# An antibody Fv against a bacterial glyoxalase-family protein

The starting design was an antibody Fv modelled against a bacterial glyoxalase/fosfomycin resistance/dioxygenase domain-containing protein. Every structure and binding verdict here came from computation, not experiment.

Target: MRVLQQAIRIYTERNQWETAIQFYEVLLGVQCERRVHIAETNVEAAKVGGVLILAADQEILDELRLVNAVYYVDSLDESFSWLKTKGAEILHEPQTVTGGRNLTARHPDGLVVEYFEPAKKKENA

Starting design: VH: QVQLQESGPGLVKPSQTLSLTCSFSGFSLKPVLQAVGWIRQPSGKGLEWLAYIRYDGKERYNPSLKSRLTISKDTSKNQVSLKITSVTAADTAVYFCARRYAKAFDYWGQGTLVTVSS VL: DIQMTQSTSSLSASVGDRVTITCRASQRISNNFAWYQQKPGKAVKLLIYYANNLQSGVPSRFSGSGSGTDYTLTISSLQQEDFATYFCQQYKSGPYTFGQGTKLEIK

The two are predicted to dock like this:
């Protein structure tokens, strides 16, 4: 099991989204990499370095803010087994989602993390 | 594929408690933004939202009916239940369960008719 | 409570027609708005979410438009299977209210 990449998820009201982007651009010394509209949830997402800044309606924010971070992993099944042996609370078990598989866990310290395994692209070795 | 199916008593006498069960498949009520709700439609009339229960167990009720409604879930059985106490003829309707995803009801059951009659 | 009004309760049209159905909210809802299709004896079907996004599996002849308080469902070329009742819904704030419906009938 390896964590390949991680991002901190930041949740904002729509009228604060640009202000939050600028704050992290200055703090981290990088420019915003991309801005994406997620139609299914009506969420605006902006990636600034290792921070993912999300703006949405309050009801959506209330549901999403449970999740503090995303860890990209090489094996979701190994992550699942390991988390169970280490006292993490599994909020939901492995499931298929667009682009791969995920689970959500609360670590023993209280951090809530989405574990995401991207669908493997076929590669000629 | 996502499917939901309602089951209920068909006929209920006034003042009794109406109990409904939604059985669903093709999704689980565990990931964030997932919820299952109940909507009803009296004959020849519009749709009325009653309640939903979220993945995390939080319940939301139509305020006009909240004192009579109880929604609950059994995540291991993929079931959501609704109880309506002290029913009257005004509660005669087709009752639908539906998945609520990111605020919209994207998949519905076919509905079950409940008649309140003495 | 946010009231949703569909001013037309019944609309007659022919196959091939362009049809518009309107819905008005009693206050601004910031596109927290959906269109549904209902046929007798069948499950209700989501057509449009967040005012203008087409639900997966819904034919492209359906489209949604509008903002603020005024929203429209358009069927660009009516098909036989489109004769149904259409409901709008707001989900800006609870209680999540529906319009009373517009029945689309064959002329």
């Amino acid at each position: 099991m390896r964590v390949l990449q991680q991002a901190i998820r930041i949740y904002t009201e729509r009228n604060q989204w640009e202000t939050a982007i600028q704050f992290y651009e200055v703090l981290l010394g990088v420019q915003c990499e991309r801005r994406v509209h997620i139609a299914e949830t009506n969420v605006e997402a902006a990636k600034v370095g290792g921070v993912l800044i999300l703006a949405a309606d309050q009801e959506i924010l209330d549901e999403l803010r449970l999740v503090n971070a995303v860890y990209y992993v090489d094996s979701l099944d190994e992550s699942f087994s390991w988390l169970k042996t280490k006292g993490a609370e599994i909020l939901h078990e492995p499931q298929t989602v667009t682009g791969g598989r995920n689970l959500t866990a609360r670590h023993p310290d209280g951090l809530v993390v989405e574990y995401f395994e991207p669908a493997k692209k076929k590669e000629n070795a | 594929q996502v499917q939901l199916q309602e089951s209920g008593p068909g006929l209920v006498k006034p003042s009794q408690t109406l109990s409904l069960t939604c059985s669903f498949s093709g999704f689980s009520l565990k990931p964030v933004l997932q919820a299952v709700g109940w909507i009803r439609q009296p004959s020849g009339k519009g749709l009325e939202w009653l309640a939903y229960i979220r993945y995390d167990g939080k319940e939301r009720y139509n305020p006009s009916l909240k004192s009579r409604l109880t929604i609950s879930k059994d995540t291991s059985k993929n079931q959501v239940s609704l109880k309506i106490t002290s029913v009257t003829a005004a509660d005669t309707a087709v009752y639908f369960c539906a998945r609520r995803y990111a605020k919209a009801f994207d998949y519905w059951g076919q509905g079950t008719l409940v008649t309140v009659s003495s | 409570d946010i009231q949703m009004t569909q001013s037309t309760s019944s609309l007659s049209a022919s196959v091939g027609d362009r049809v518009t159905i309107t819905c008005r909210a009693s206050q601004r809802i910031s596109n927290n708005f959906a269109w549904y299709q209902q046929k007798p004896g069948k499950a209700v079907k989501l057509l449009i979410y967040y005012a203008n996004n087409l639900q997966s599996g819904v034919p492209s002849r359906f489209s949604g438009s509008g903002s603020g308080t005024d929203y429209t469902l358009t069927i660009s070329s009516l098909q036989q299977e489109d004769f149904a009742t259409y409901f709008c819904q707001q989900y800006k704030s609870g209680p999540y209210t529906f319009g009373q419906g517009t029945k689309l009938e064959i002329k």

Binder residues carry H: or L: for the heavy or light chain and are numbered sequentially along each; target residues have no prefix.

The Fv sat across an acidic helix. H:Arg100 formed salt bridges with Glu59 and Glu63, and H:Lys103 with nearby Asp57, while H:Leu33 lay between the helix and the loop bearing Thr41. On the flanks, CDR-H1 reached the strand at His92, and the light chain met Glu40 and Asn42.

## The His92 strand and the acidic helix

The first step combined H:P31Q and H:Y55F. The proline had rested against His92 and Gln95, while the tyrosine had leaned on Glu63 and hydrogen-bonded to its backbone. The pair was predicted to be strongly beneficial and became the current lead. H:Gln31 kept the His92 contact, and H:Phe55 touched Glu63 and Leu66, a suitable partner for a nonpolar ring. H:Ser28 also engaged His92 and the Leu91 backbone, and H:Lys30 paired with Glu89. CDR-H1 may have settled better onto the strand, though neither substitution could be credited alone.

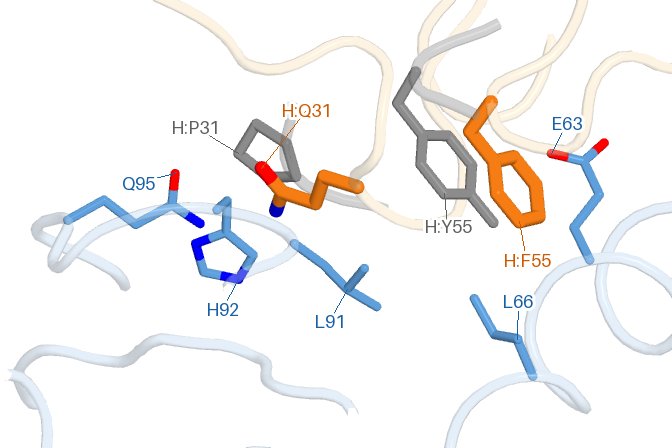
H:Y55F and H:P31Q near Glu63, Leu66 and His92, with old side chains gray, new ones orange and target residues blue. Dashes in these pictures mark polar contacts in a single prediction; the description keeps to bonds found in a majority of the models.

Next, H:K30R replaced the lysine that paired with Glu89 and lay against Leu91. This was predicted to be neutral and was not kept. Arginine made both contacts, suggesting that either long cation served. Elsewhere, the bridge from H:Arg100 to Glu63 lapsed.

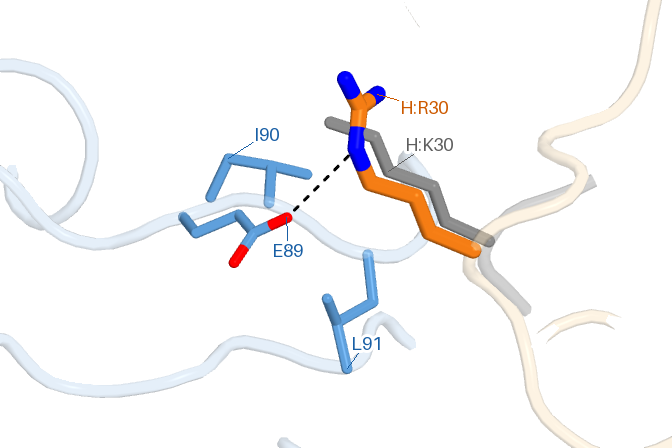
H:K30R beside Glu89, Ile90 and Leu91.

H:K30R was then combined with H:R54Y, which removed an arginine that bridged to Asp62 and touched Glu63. The prediction was strongly deleterious. The complex could not be placed reliably, leaving its contacts unknown. Since H:K30R alone had been tolerated, the likelier cause was trading a positive charge for a ring beside the acidic helix.

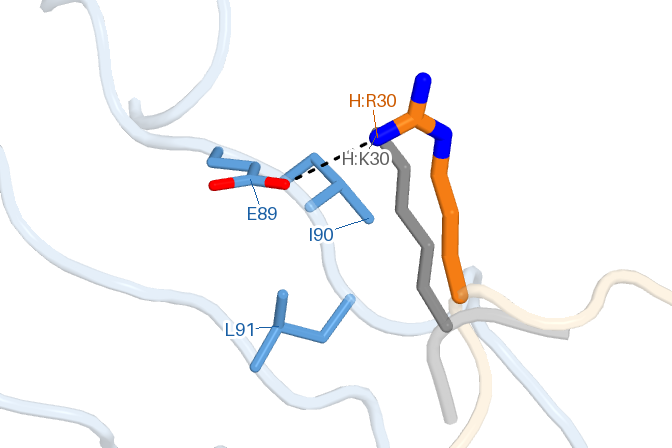
H:K30R, one substitution of the pair, near Glu89 and Leu91.

H:F55L exchanged the ring lying on Glu63 and Leu66 for a smaller, branched side chain. It was predicted to be highly deleterious. Leucine found no lasting partner, H:Ser28 left the strand, and H:Lys30 lost its salt bridge. Hydrophobicity alone seemed insufficient here; the ring's reach or flat face probably mattered.

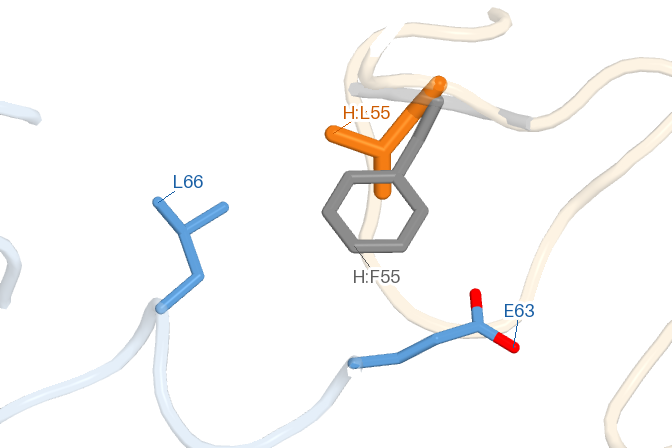
H:F55L beside Glu63 and Leu66.

The same phenylalanine was changed by H:F55Y, together with L:Y96F at a tyrosine that only grazed Glu59. A large deleterious effect was predicted. H:Tyr55 regained its bond to the Glu63 backbone but missed Leu66, L:Phe96 had no persistent contact, and H:Ser28 again left the strand. The added hydroxyl may have shifted the ring, although the hydroxyl removed from the light chain could also have contributed.

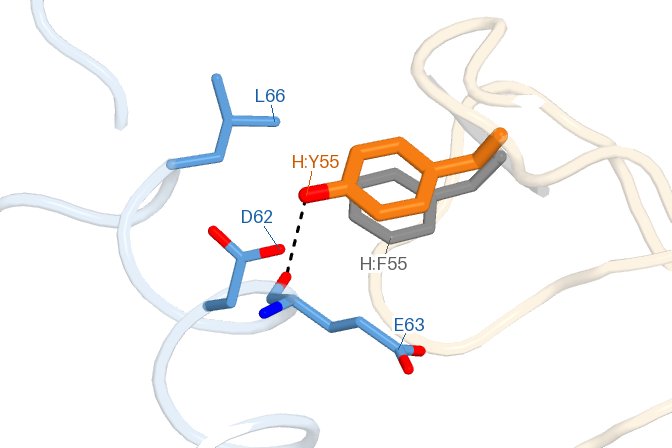
H:F55Y near Asp62, Glu63 and Leu66.

H:K30N and H:R100Y replaced the salt-bridge partner of Glu89 and that of Glu59 and Glu63, respectively. Together they were predicted to be severely deleterious, and no dependable binding geometry emerged. Losing two cations that faced carboxylates was a plausible cause, but their shares could not be separated.

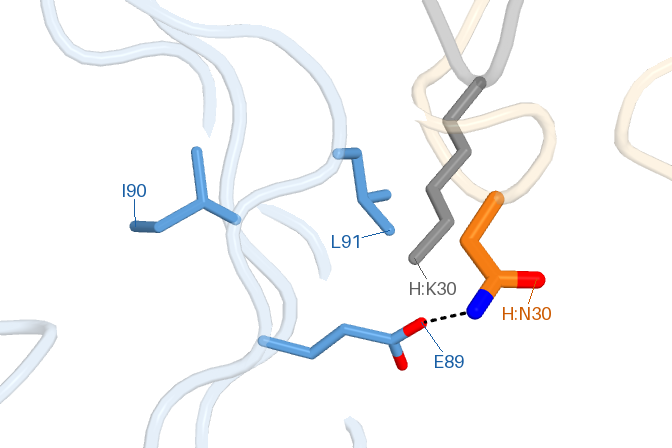
H:K30N beside Glu89, Ile90 and Leu91.

## Between the helix and the Glu40 loop

H:L33W enlarged the leucine nestled among Thr41, Ile60, Glu63 and Leu64. This step was predicted to be strongly deleterious. The model gave no trustworthy placement, but the indole was probably too bulky for the space that leucine had filled.

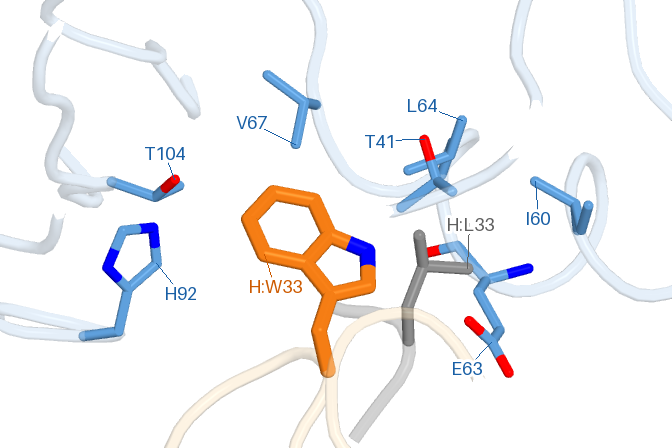
H:L33W among Thr41, Ile60, Glu63, Leu64 and Val67.

H:A104K lengthened a CDR-H3 alanine that had no consistent contact with the target. Predicted to be beneficial, it joined the current lead. The lysine hydrogen-bonded to the Glu40 backbone, while H:Arg100 lost its bridge to Glu63 and L:Tyr49 its contact with Ala39. A flexible cation reaching an acidic loop apparently outweighed those losses.

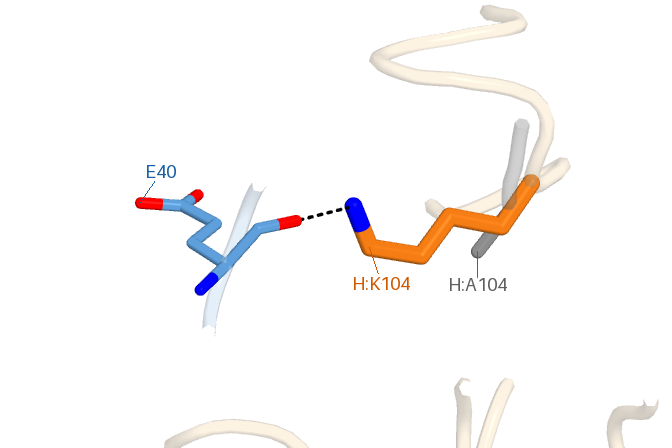
H:A104K beside Glu40.

In CDR-L3, L:G94H added a side chain where glycine had held no stable contact. The predicted effect was neutral, so glycine stayed. Histidine merely brushed Glu59, and H:Arg100 regained its bridge to Glu63. That bridge had now come and gone in neutral steps, suggesting that it counted for little.

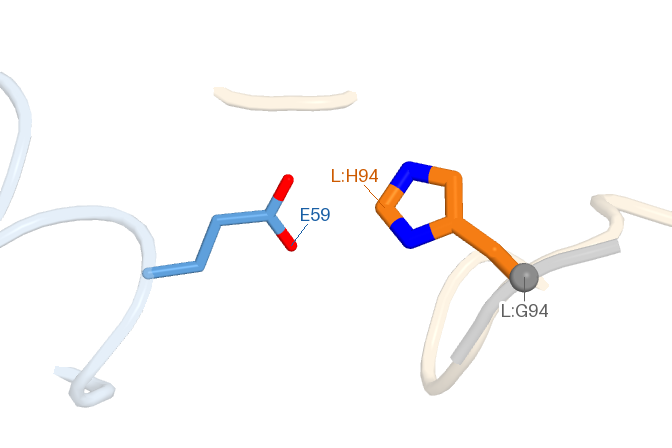
L:G94H near Glu59.

## The heavy-chain loops across the site

H:Q31L and H:Q34N altered two glutamines, the first resting on His92 and the second just reaching Glu63. The combination was predicted to be deleterious. H:Leu31 kept His92 and added Thr104, H:Asn34 still skimmed Glu63, and L:Tyr49 recovered Ala39. These contacts did not explain the decline.

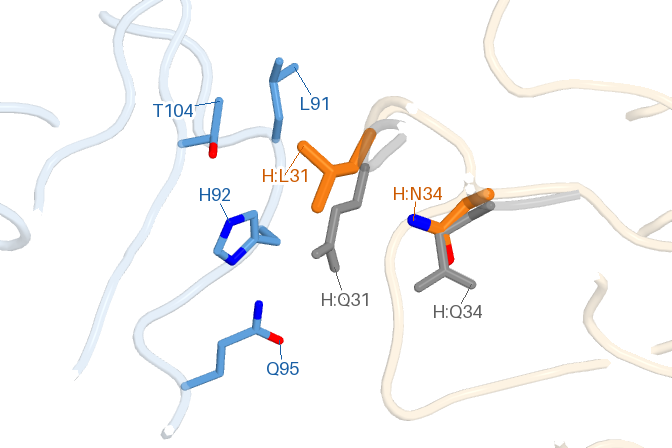
H:Q31L and H:Q34N, with Leu91, His92, Gln95 and Thr104.

The following step paired H:R100I, at the arginine bridging to Glu59, with L:Y49A, at a framework tyrosine lying against Glu40. The computed outcome was deleterious. Neither new side chain held on to the target, and H:Lys103 switched its salt bridge from Asp57 to Glu59, as though covering the vacated charge. Either the missing cation or the missing ring could have been responsible.

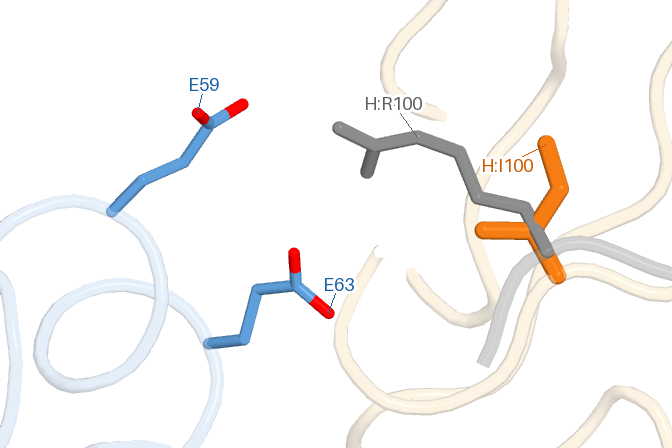
H:R100I near Glu59 and Glu63.

H:S28N changed the serine that touched His92 and bonded to the Leu91 backbone, while H:F55Y revisited the ring on Glu63 and Leu66. This pairing was predicted to be deleterious. Asparagine made only glancing contact with Ile90 and Leu91, whereas tyrosine this time kept both of the ring's partners. The lost backbone bond may have mattered, but so may the cost of placing a hydroxyl near a nonpolar surface.

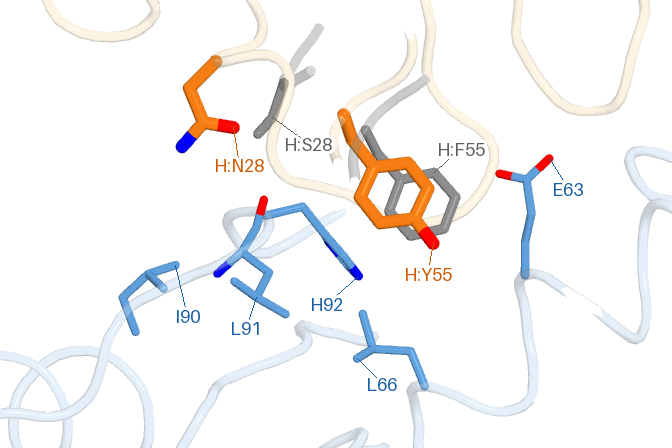
H:F55Y and H:S28N, with Glu63, Leu66, Leu91 and His92.

H:L33Y replaced the leucine among Thr41, Ile60, Glu63 and Leu64, and H:Y101F trimmed a tyrosine resting on Thr41. The prediction was deleterious by a wide margin. H:Tyr33 kept three partners but lost Glu63, as did H:Arg54, while H:Phe101 touched Glu40 and Thr41. Given the earlier tryptophan result, crowding by H:Tyr33 was the likelier explanation, although this step did not isolate it.

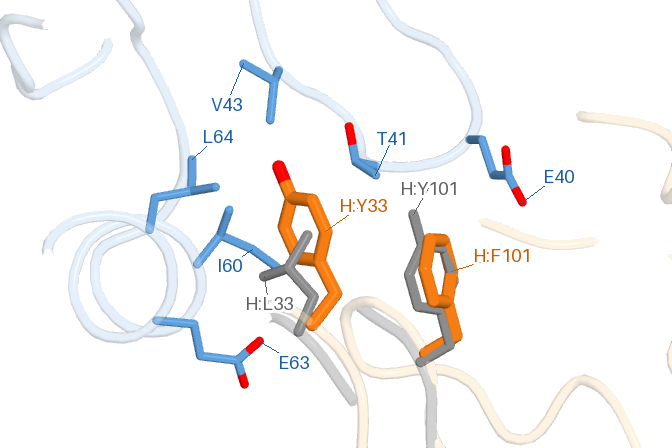
H:L33Y and H:Y101F near Glu40, Thr41, Ile60, Glu63 and Leu64.

## The rim at Glu40 and Asn42

H:Y101W and L:Y50H exchanged two tyrosines that touched Thr41, the light-chain one also meeting Asn42. They were predicted to be neutral and were not carried forward. Tryptophan stayed on Thr41, and histidine lay against Asn42 and hydrogen-bonded to it. The H:Leu33 backbone gained a bond to Glu63, while H:Ser28 lost its strand contacts, so gains and losses may have cancelled.

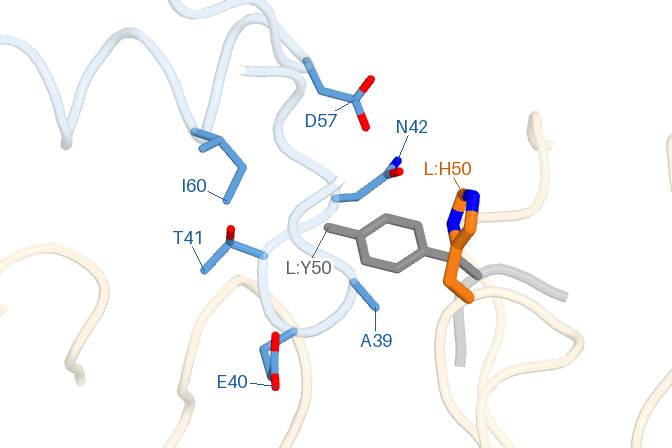
L:Y50H near Glu40, Thr41 and Asn42.

H:Q34T shortened the glutamine at the fringe of Glu63, and L:Y49F removed the hydroxyl from the ring against Glu40. A beneficial effect was predicted, and both entered the current lead. Each new residue kept its predecessor's contact, while H:Val32 gained one with Leu64. The branched threonine may have adjusted CDR-H1, but the benefit could not be assigned to either substitution.

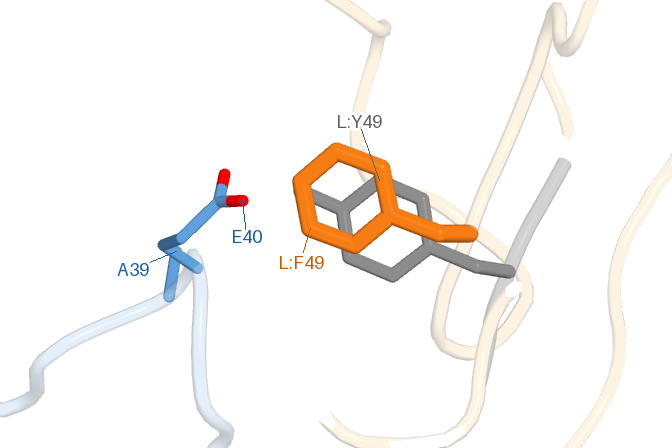
L:Y49F beside Ala39 and Glu40.

## The whole interface

The best design of the series carried H:P31Q, H:Q34T, H:Y55F, H:A104K and L:Y49F. Together these were predicted to be strongly beneficial relative to the start, and the interface was modelled with confidence.

Final design: VH: QVQLQESGPGLVKPSQTLSLTCSFSGFSLKQVLTAVGWIRQPSGKGLEWLAYIRFDGKERYNPSLKSRLTISKDTSKNQVSLKITSVTAADTAVYFCARRYAKKFDYWGQGTLVTVSS VL: DIQMTQSTSSLSASVGDRVTITCRASQRISNNFAWYQQKPGKAVKLLIFYANNLQSGVPSRFSGSGSGTDYTLTISSLQQEDFATYFCQQYKSGPYTFGQGTKLEIK

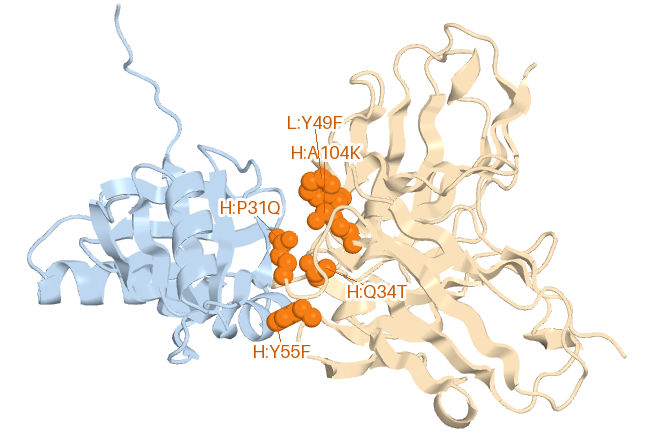
The final complex, with the target pale blue, the binder pale orange and side chains that differ from the start as orange spheres.

The predictions favored a binder that met this target's carboxylates with long cations. In the final model, H:Lys30 paired with Glu89, H:Arg100 with Glu59, H:Lys103 with Asp57 and H:Lys104 with Glu40, while H:Arg54 lay against Glu63. Along the helix they favored closely fitted nonpolar groups: the aliphatic H:Val32 and H:Leu33, and the plain ring of H:Phe55. At the edges, polar H:Ser28 and H:Gln31 met the His92 strand, and aromatic H:Tyr101, L:Phe49 and L:Tyr50 covered Glu40 to Asn42, where some exchange of rings was tolerated.

The clearest things to avoid were a bulky aromatic in place of H:Leu33 and a leucine in place of H:Phe55. On the evidence of paired substitutions only, the predictions also disfavored adding a hydroxyl to H:Phe55 or removing the positive charges that faced the acidic helix.